# Mutating a minibinder against a Clostridiaceae core-binding domain

The binder covers a mostly helical surface on a core-binding (CB) domain-containing protein from Clostridiaceae, where leucines, isoleucines and a phenylalanine lie among several lysines. All structures and binding outcomes here are computed, and none has been checked by experiment.

Target sequence: MGRCLWMKKIKDPKLFQKIKSFLTEYLPIIRRKSNNTIDAYKIAINLCLTYIKQSKNVALSEIRNEDFNQADIISFLNWLEQDRANSINTRNQRLVDIRQFCKYLMSSDILSYAEYAMIQQITKKANLKTDDIVFLSI

Starting binder, 69 residues: MAEDEDETALEALFVALDAFLNGNVSFESIKGLLPYLPKENRDIFEFFLNFFSPTKKKKKKKKKKKKKK

Structure prediction before any mutation:
């Protein structure tokens, strides 16, 4: 007497397991990141999942590791600037956070190294203003 | 075998989270599912419940700087 409720399958349950382990084990225990840093990663990943759902018109359960690819991440970063009004600095920070997450997926055998290498090639945007001013003269 | 119920509960949570993300249900309605989840997988369900919770004006910080058990 099996139960088959809505026939919806989670296409990539390991992806979601790794999202949790990244934020609750890897970042705080292995990398010893601060809570503020971990929260920033959480926000970046949440926004990326939201973008994937929206842009591909898919349910959350349909998101796969293959959705973390160079072209989709570039489109996500553009969406952050255009639709979320993120500054270039915020966009660049989101890129850094997503690249670290993708590295974790690759090291966990979830994401292929080839796709990770493509994602690593995505560059930060330079500020159009002068970047010569340094206030923190510590 | 014994894992079928865990997968079904996780699927139900993801369906509910997806409905919330689409604006079809309230977060409080999803939160009410938590007591009915298998205890063995409750941590992952709580994680995603919190992961997708509204963040615009939530939590001025965490309140759980507790020691381990």
């Amino acid at each position: 007497m099996g139960r088959c409720l809505w026939m919806k399958k989670i296409k990539d349950p390991k992806l979601f397991q790794k999202i949790k382990s990244f934020l609750t084990e890897y970042l705080p225990i292995i990398r010893r990141k601060s809570n503020n840093t971990i929260d920033a990663y959480k926000i970046a990943i949440n926004l990326c999942l939201t973008y994937i759902k929206q842009s591909k018109n898919v349910a959350l359960s349909e998101i796969r590791n293959e959705d973390f690819n160079q072209a989709d991440i570039i489109s996500f970063l553009n969406w952050l600037e255009q639709d979320r009004a993120n500054s270039i600095n915020t966009r660049n920070q989101r890129l850094v956070d997503i690249r670290q997450f993708c590295k974790y997926l690759m090291s966990s055998d979830i994401l292929s190294y080839a796709e990770y290498a493509m994602i690593q090639q995505i560059t930060k945007k330079a500020n159009l203003k002068t970047d010569d001013i340094v206030f923190l003269s510590i | 075998m014994a894992e079928d119920e865990d997968e079904t509960a996780l699927e139900a949570l993801f369906v509910a989270l997806d409905a919330f993300l689409n604006g079809n249900v309230s977060f409080e309605s999803i939160k009410g599912l938590l007591p009915y989840l298998p205890k063995e997988n409750r941590d992952i369900f709580e994680f995603f419940l919190n992961f997708f919770s509204p963040t615009k004006k939530k939590k001025k910080k965490k309140k759980k700087k507790k020691k381990k058990k």

On binder helix 1, Phe14 lies against target Ile10, Phe16, Leu60 and Ser61, while Asp18 forms a salt bridge with target Lys53. Binder helix 3 presents Ile44, Phe47, Phe48, Phe51 and Phe52. Every mutation is in the binder, and each step builds on the running best, initially this starting design.

## Step 1: Ile44 to Met and Phe52 to Leu

With this pair, predicted binding deteriorates relative to the running best. Ile44 originally touches target Lys20, and Phe52 meets target Asn46, Leu49 and Leu60. The variant cannot be placed reliably, so its contacts are unknown. Leucine may underfill the ring's space, but either mutation could be responsible, and both are dropped.

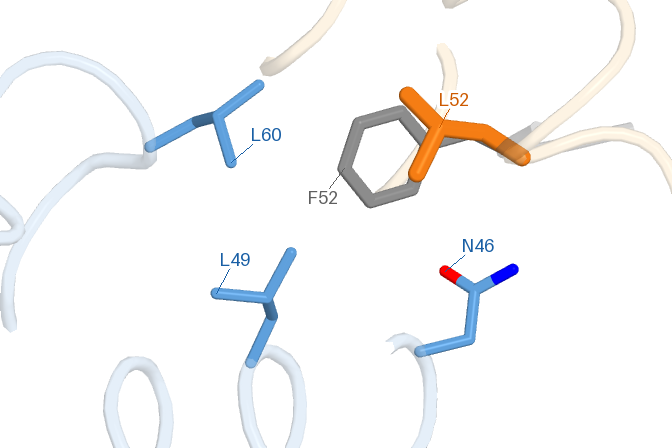
Phe52 to Leu near target Asn46, Leu49 and Leu60, with the old side chain gray, the new one orange and target residues blue. The close-ups each come from a single predicted structure, whose polar contacts are dashed; the text counts only contacts that most of the models share.

## Step 2: Leu21 to Thr and Phe47 to Leu

This form is predicted to grip the target far less tightly. Beforehand, Leu21 rests on target Lys53, and Phe47 spans target Ile19, Lys20, Leu23 and Thr24. Both replacements offer less nonpolar surface, which may explain why no dependable pose emerges. Neither is kept.

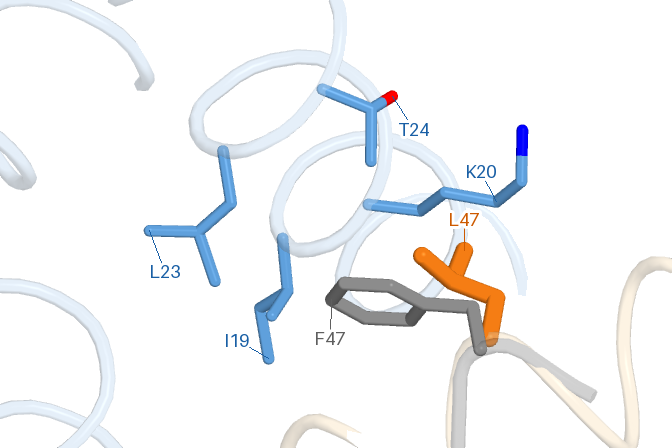
Phe47 to Leu, overlaid on the earlier pose, with target Ile19, Lys20, Leu23 and Thr24.

## Step 3: Glu11 to Trp and Phe51 to Thr

The prediction marks this pair as strongly affinity-reducing. Glu11 starts against target Ile10, while Phe51 sits among target Ile19, Leu23, Lys42, Ile45, Asn46 and Leu49. A small, polar threonine probably cannot fill that largely hydrophobic pocket, although tryptophan's bulk may also interfere. The variant's placement is uncertain, and it is discarded.

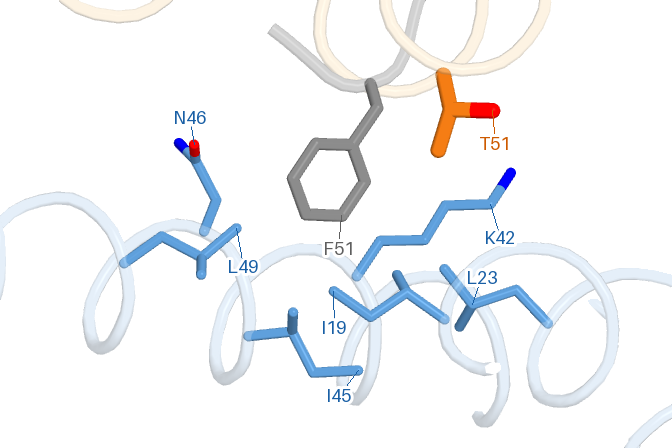
Phe51 to Thr among target Ile19, Leu23, Ile45 and Leu49.

## Step 4: Lys61 to Phe

Put simply, the binder is expected to stick about as before. Position 61, on binder helix 4, makes no lasting target contact as either residue, so the added ring apparently has nothing to engage. Binder Leu21 loses its contact with target Lys53 at no evident cost. Lys61 stays.

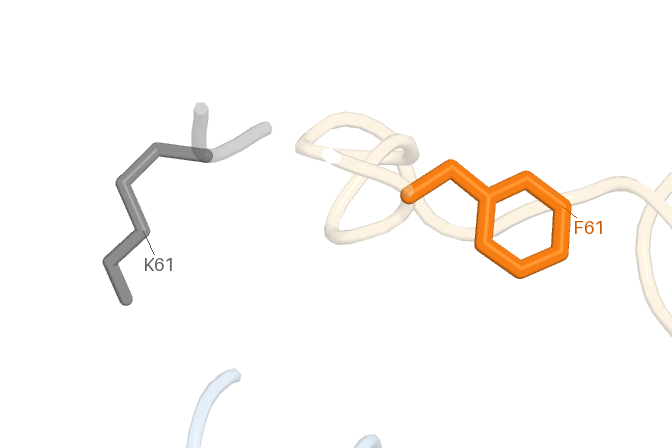
Lys61 to Phe, with the old binder overlaid on the new pose and no target residue close enough to draw.

## Step 5: Phe47 to His and Lys61 to Arg

Against the running best, modelled binding deteriorates sharply, leaving no trustworthy pose. Binder Lys61 lies outside the interface, so suspicion falls on position 47. Histidine keeps a ring, but a smaller, more polar one that probably suits target Ile19 and Leu23 poorly. Both mutations are dropped.

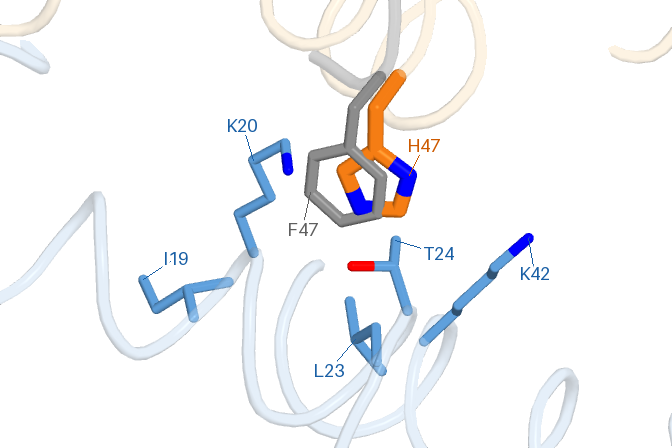
Phe47 to His beside target Ile19, Lys20, Leu23, Thr24 and Lys42.

## Step 6: Ala12 to Phe and Phe52 to Tyr

This version has a weaker predicted grip. Ala12 has no regular target partner, whereas Phe52 lies against target Asn46, Leu49 and Leu60. Tyrosine's hydroxyl could be hard to accommodate beside those leucines, but the new contacts are unresolved and Phe12 may contribute. The starting design stands.

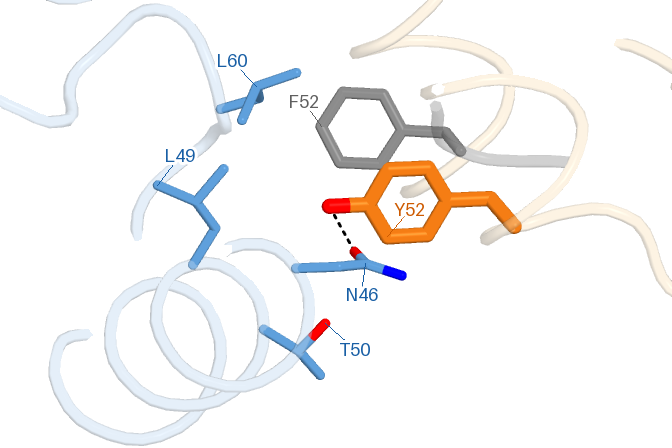
Phe52 to Tyr beside target Asn46, Leu49, Thr50 and Leu60.

## Step 7: Phe14 to Leu

This mutation is computed to be roughly affinity-neutral. Leucine reaches target Ile10, Phe16, Leu60 and Ser61, just as the ring does. Binder Glu7, Leu10 and Leu21 also gain contacts with target Pro13, Phe16 and Leu60, respectively. Aromaticity therefore seems dispensable here, though without a clear gain Phe14 remains.

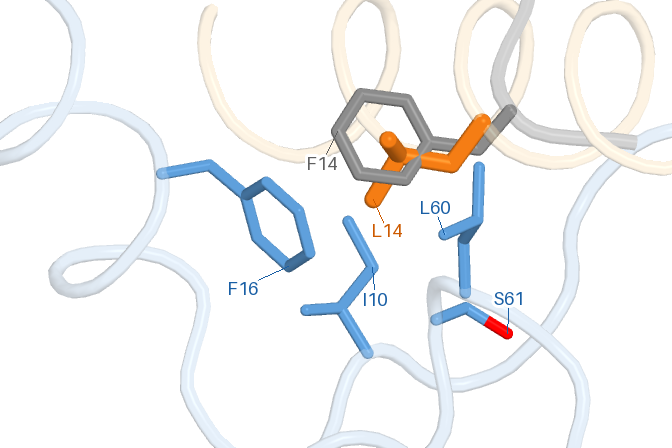
Phe14 to Leu among target Ile10, Phe16, Leu60 and Ser61.

## Step 8: Ala2 to Ser and Phe52 to Leu

In short, the binder is predicted to stick less tightly, and its position becomes uncertain. Ala2 makes no consistent target contact. Leu52 has now accompanied a loss with different partner mutations, suggesting that it covers target Leu49 and Leu60 less well than phenylalanine. Neither mutation is retained.

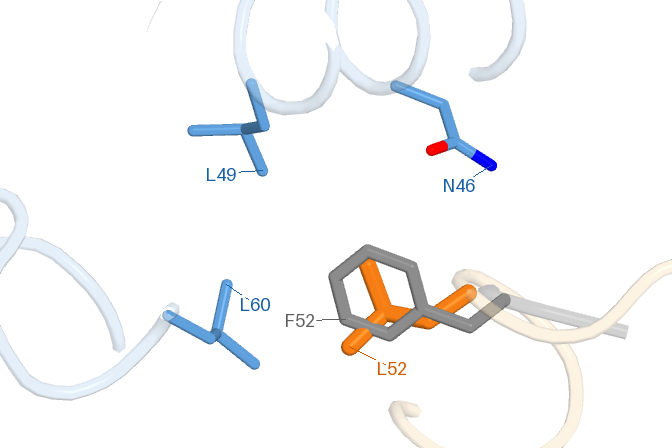
Phe52 to Leu with target Asn46, Leu49 and Leu60.

## Step 9: Asp43 to Glu and Phe47 to Leu

Predicted binding falls far below that of the running best. Asp43 only grazes target Lys20, and glutamate preserves its charge. There is no reliable new pose, but the likelier cause, shared with step 2, is removing the broad Phe47 ring from the target helix. The pair is dropped.

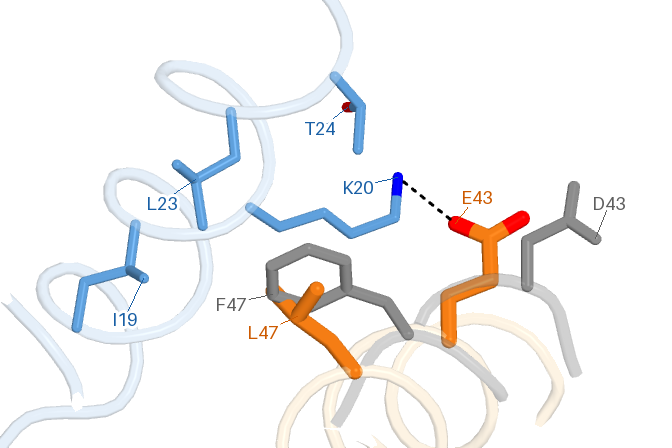
Phe47 to Leu and Asp43 to Glu with target Ile19, Lys20, Leu23 and Thr24.

## Step 10: Glu11 to Ala and Ile44 to Met

This form is predicted to grip more tightly. Where Glu11 leans on target Ile10, alanine just brushes target Lys8 and Ile10. Met44 keeps isoleucine's contact with target Lys20 and adds target Gln17, plausibly because its flexible, unbranched chain reaches farther. The credit cannot be divided, and both mutations enter the running best.

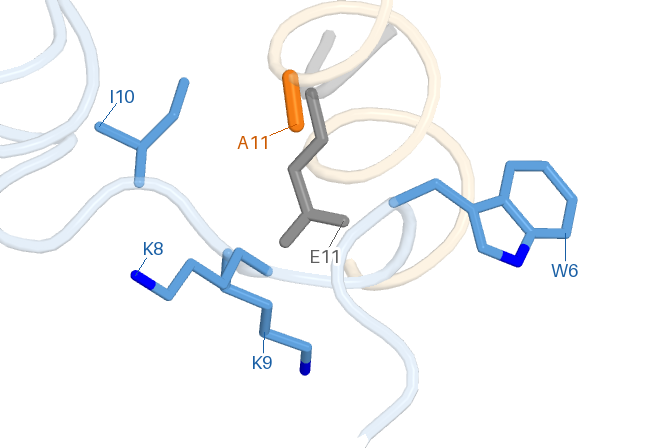
Glu11 to Ala beside target Trp6, Lys8, Lys9 and Ile10.

## Step 11: Phe51 to Ile

On its own, this mutation is computed to be strongly affinity-reducing. Phe51 fills the pocket around target Ile19, Leu23, Ile45 and Leu49, and its backbone hydrogen-bonds to target Asn46. Isoleucine yields no credible pose. Hydrophobicity alone seems insufficient without the ring's size and shape, so Phe51 stays.

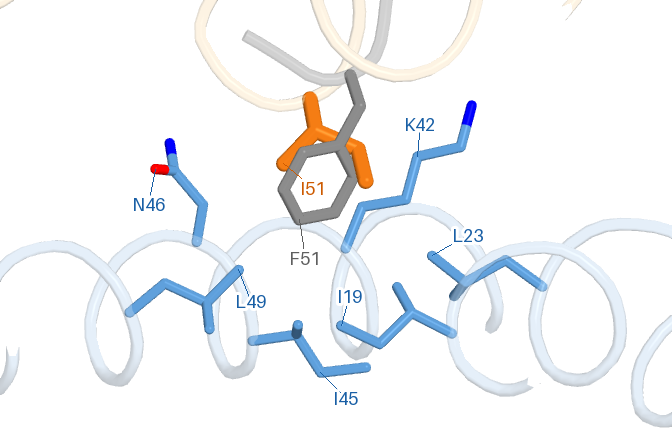
Phe51 to Ile among target Ile19, Leu23, Ile45, Asn46 and Leu49.

## Step 12: Glu7 to Arg and Phe52 to Lys

Simply put, this binder is expected to stick far less tightly. In the running best, Glu7 forms a salt bridge with target Lys9, and Phe52 touches target Asn46 and Leu60. Arginine could repel that lysine, while Lys52 would bring charge to a hydrophobic patch. With the new arrangement unresolved, either explanation is possible. Neither mutation is kept.

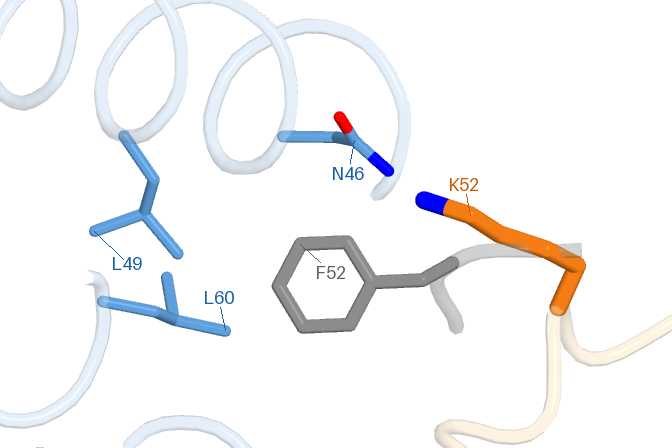
Phe52 to Lys, overlaid on the earlier pose, with target Asn46, Leu49 and Leu60.

## Step 13: Phe14 to Val and Asp43 to Lys

Relative to the running best, computed binding deteriorates greatly, with no dependable placement. Valine may be too short to span target Ile10, Phe16 and Leu60 as phenylalanine and leucine do. Lys43 also puts positive charge where aspartate skims target Lys20. The effects cannot be separated, and both mutations are discarded.

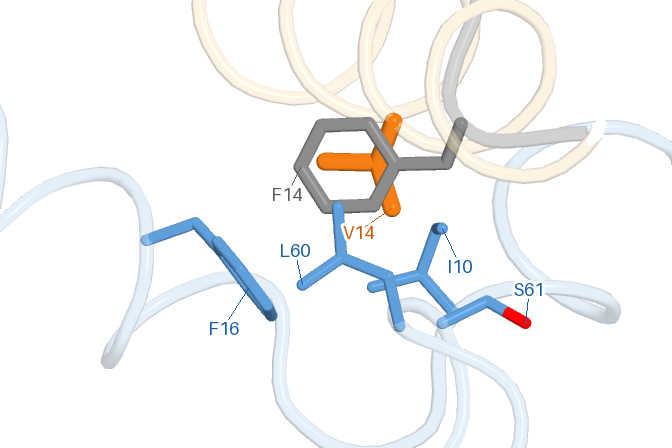
Phe14 to Val among target Ile10, Phe16, Leu60 and Ser61.

## Step 14: Glu7 to Leu

The Leu7 form grips more tightly in the prediction. It trades the salt bridge to target Lys9 for packing against target Pro13, and binder Ala11 settles onto target Ile10. Exposed salt bridges often contribute little because water competes for the charges, so covering proline's nonpolar ring may be worth more. Leu7 joins the running best.

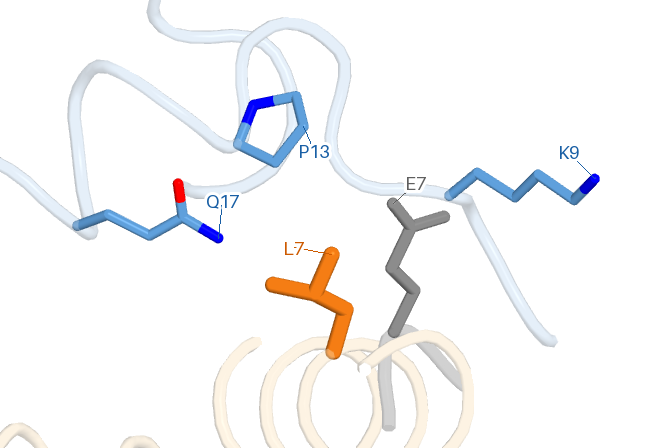
Glu7 to Leu near target Lys9, Pro13 and Gln17.

## Step 15: Leu17 to Asn and Phe52 to Val

This pair is modelled as strongly affinity-reducing. Both original residues rest on target Leu60. Making one polar and the other smaller probably leaves that leucine poorly covered, although the variant's pose is too uncertain to confirm it. The running best is unchanged.

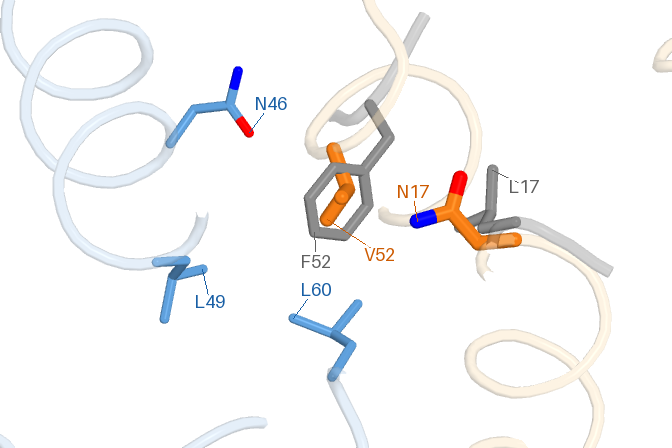
Phe52 to Val and Leu17 to Asn with target Asn46, Leu49 and Leu60.

## Step 16: Leu21 to Tyr and Lys57 to Glu

Together, these mutations are predicted to make the binder stick more tightly. Tyr21, like leucine, lies against target Lys53, perhaps offering its long side chain a broader face. Binder loop position 57 has no steady contact either way, though negative charge may suit this lysine-rich target. Elsewhere, binder Phe52 regains target Leu49, and binder Asp18 loses its hydrogen bond to the backbone of target Leu60. Both mutations carry forward, their separate contributions unknown.

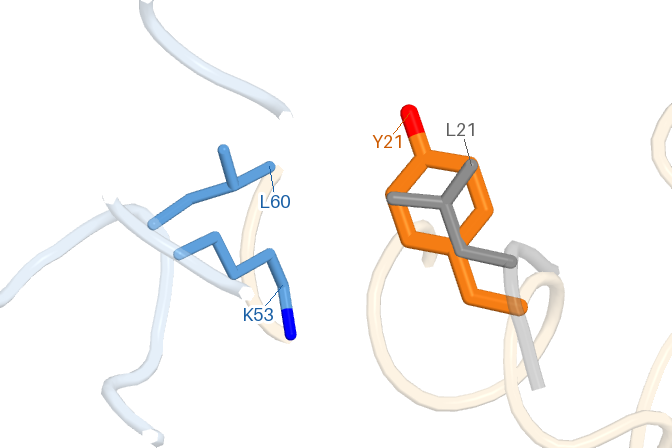
Leu21 to Tyr beside target Lys53 and Leu60.

## Step 17: Val15 to Ala and Asp43 to Phe

Predicted binding stays about level with the running best. Val15 lightly touches target Met7 and Lys8, and alanine still grazes the methionine. Asp43 by now forms a salt bridge with target Lys20, which phenylalanine merely brushes. That bridge seems dispensable, unless the mutations offset each other. Neither is adopted.

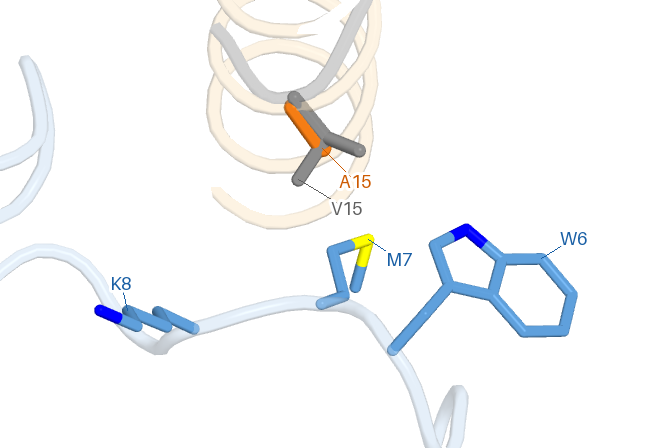
Val15 to Ala near target Trp6, Met7 and Lys8.

## Step 18: Met44 to Trp and Phe51 to Met

This form has a far weaker computed grip. Trp44 retains target Gln17 and Lys20 but loses target Phe16, which Met44 now reaches. Met51 keeps most pocket contacts and the backbone hydrogen bond, yet misses target Leu49. Binder Leu10 and Phe48 gain contacts with target Phe16 and Lys20, respectively. Poorer pocket filling is plausible, but these modest shifts do not fully explain so large a loss. Both mutations are dropped.

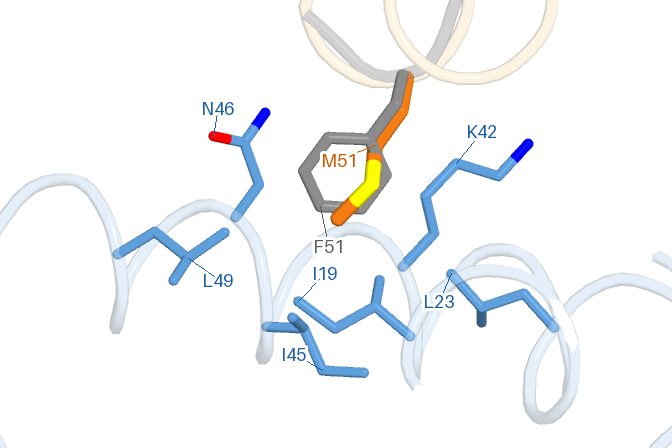
Phe51 to Met among target Ile19, Leu23, Ile45, Asn46 and Leu49.

## Step 19: Leu10 to Ile and Phe48 to Tyr

The predicted verdict on this pair is strongly affinity-reducing. Binder position 10 touches target Ile10 either way. Tyr48 stays against target Phe16 and hydrogen-bonds to its backbone, but exchanges target Ile19 for Lys20, while binder Met44 loses target Phe16, Gln17 and Lys20. Binder Asp18 recovers its hydrogen bond, and binder Tyr21 and Phe47 pick up target Leu60 and Ile19, respectively. The hydroxyl may disrupt more packing than these gains repay, though its effect is not isolated. Neither mutation is kept.

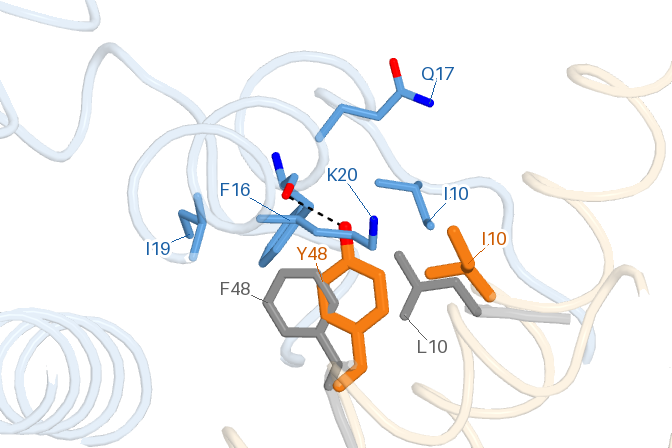
Phe48 to Tyr and Leu10 to Ile with target Ile10, Phe16, Gln17, Ile19 and Lys20.

## The resulting design

The overall best comes from step 16 and carries Glu7 to Leu, Glu11 to Ala, Leu21 to Tyr, Ile44 to Met and Lys57 to Glu. Its predicted binding is far better than the starting design's, and its interface is modelled with confidence.

Final sequence: MAEDEDLTALAALFVALDAFYNGNVSFESIKGLLPYLPKENRDMFEFFLNFFSPTKEKKKKKKKKKKKK

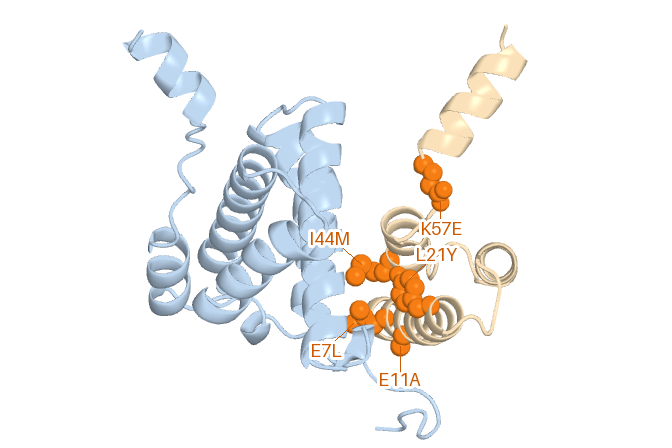
The final complex, with the target pale blue, the binder pale orange and side chains that differ from the start as orange spheres.

## What this target wants

The predictions favor a core of phenylalanines on binder helix 3: Phe47 across target Leu23 and Thr24, Phe48 on target Phe16 and Ile19, Phe51 in the pocket by target Ile45, and Phe52 on target Leu49 and Leu60. The evidence is most direct for Phe51, the only one mutated alone. On helix 1, position 14 accepts phenylalanine or leucine, alongside Leu17 on target Leu60 and Asp18, never varied, paired with target Lys53.

Around that core, the predictions favor leucine at binder position 7 and, as pairs, Ala11 with Met44 and Tyr21 with Glu57. They argue against smaller, more polar or charged replacements for the helix 3 rings, even tyrosine, and against giving up nonpolar packing for a hydrogen bond or an exposed salt bridge.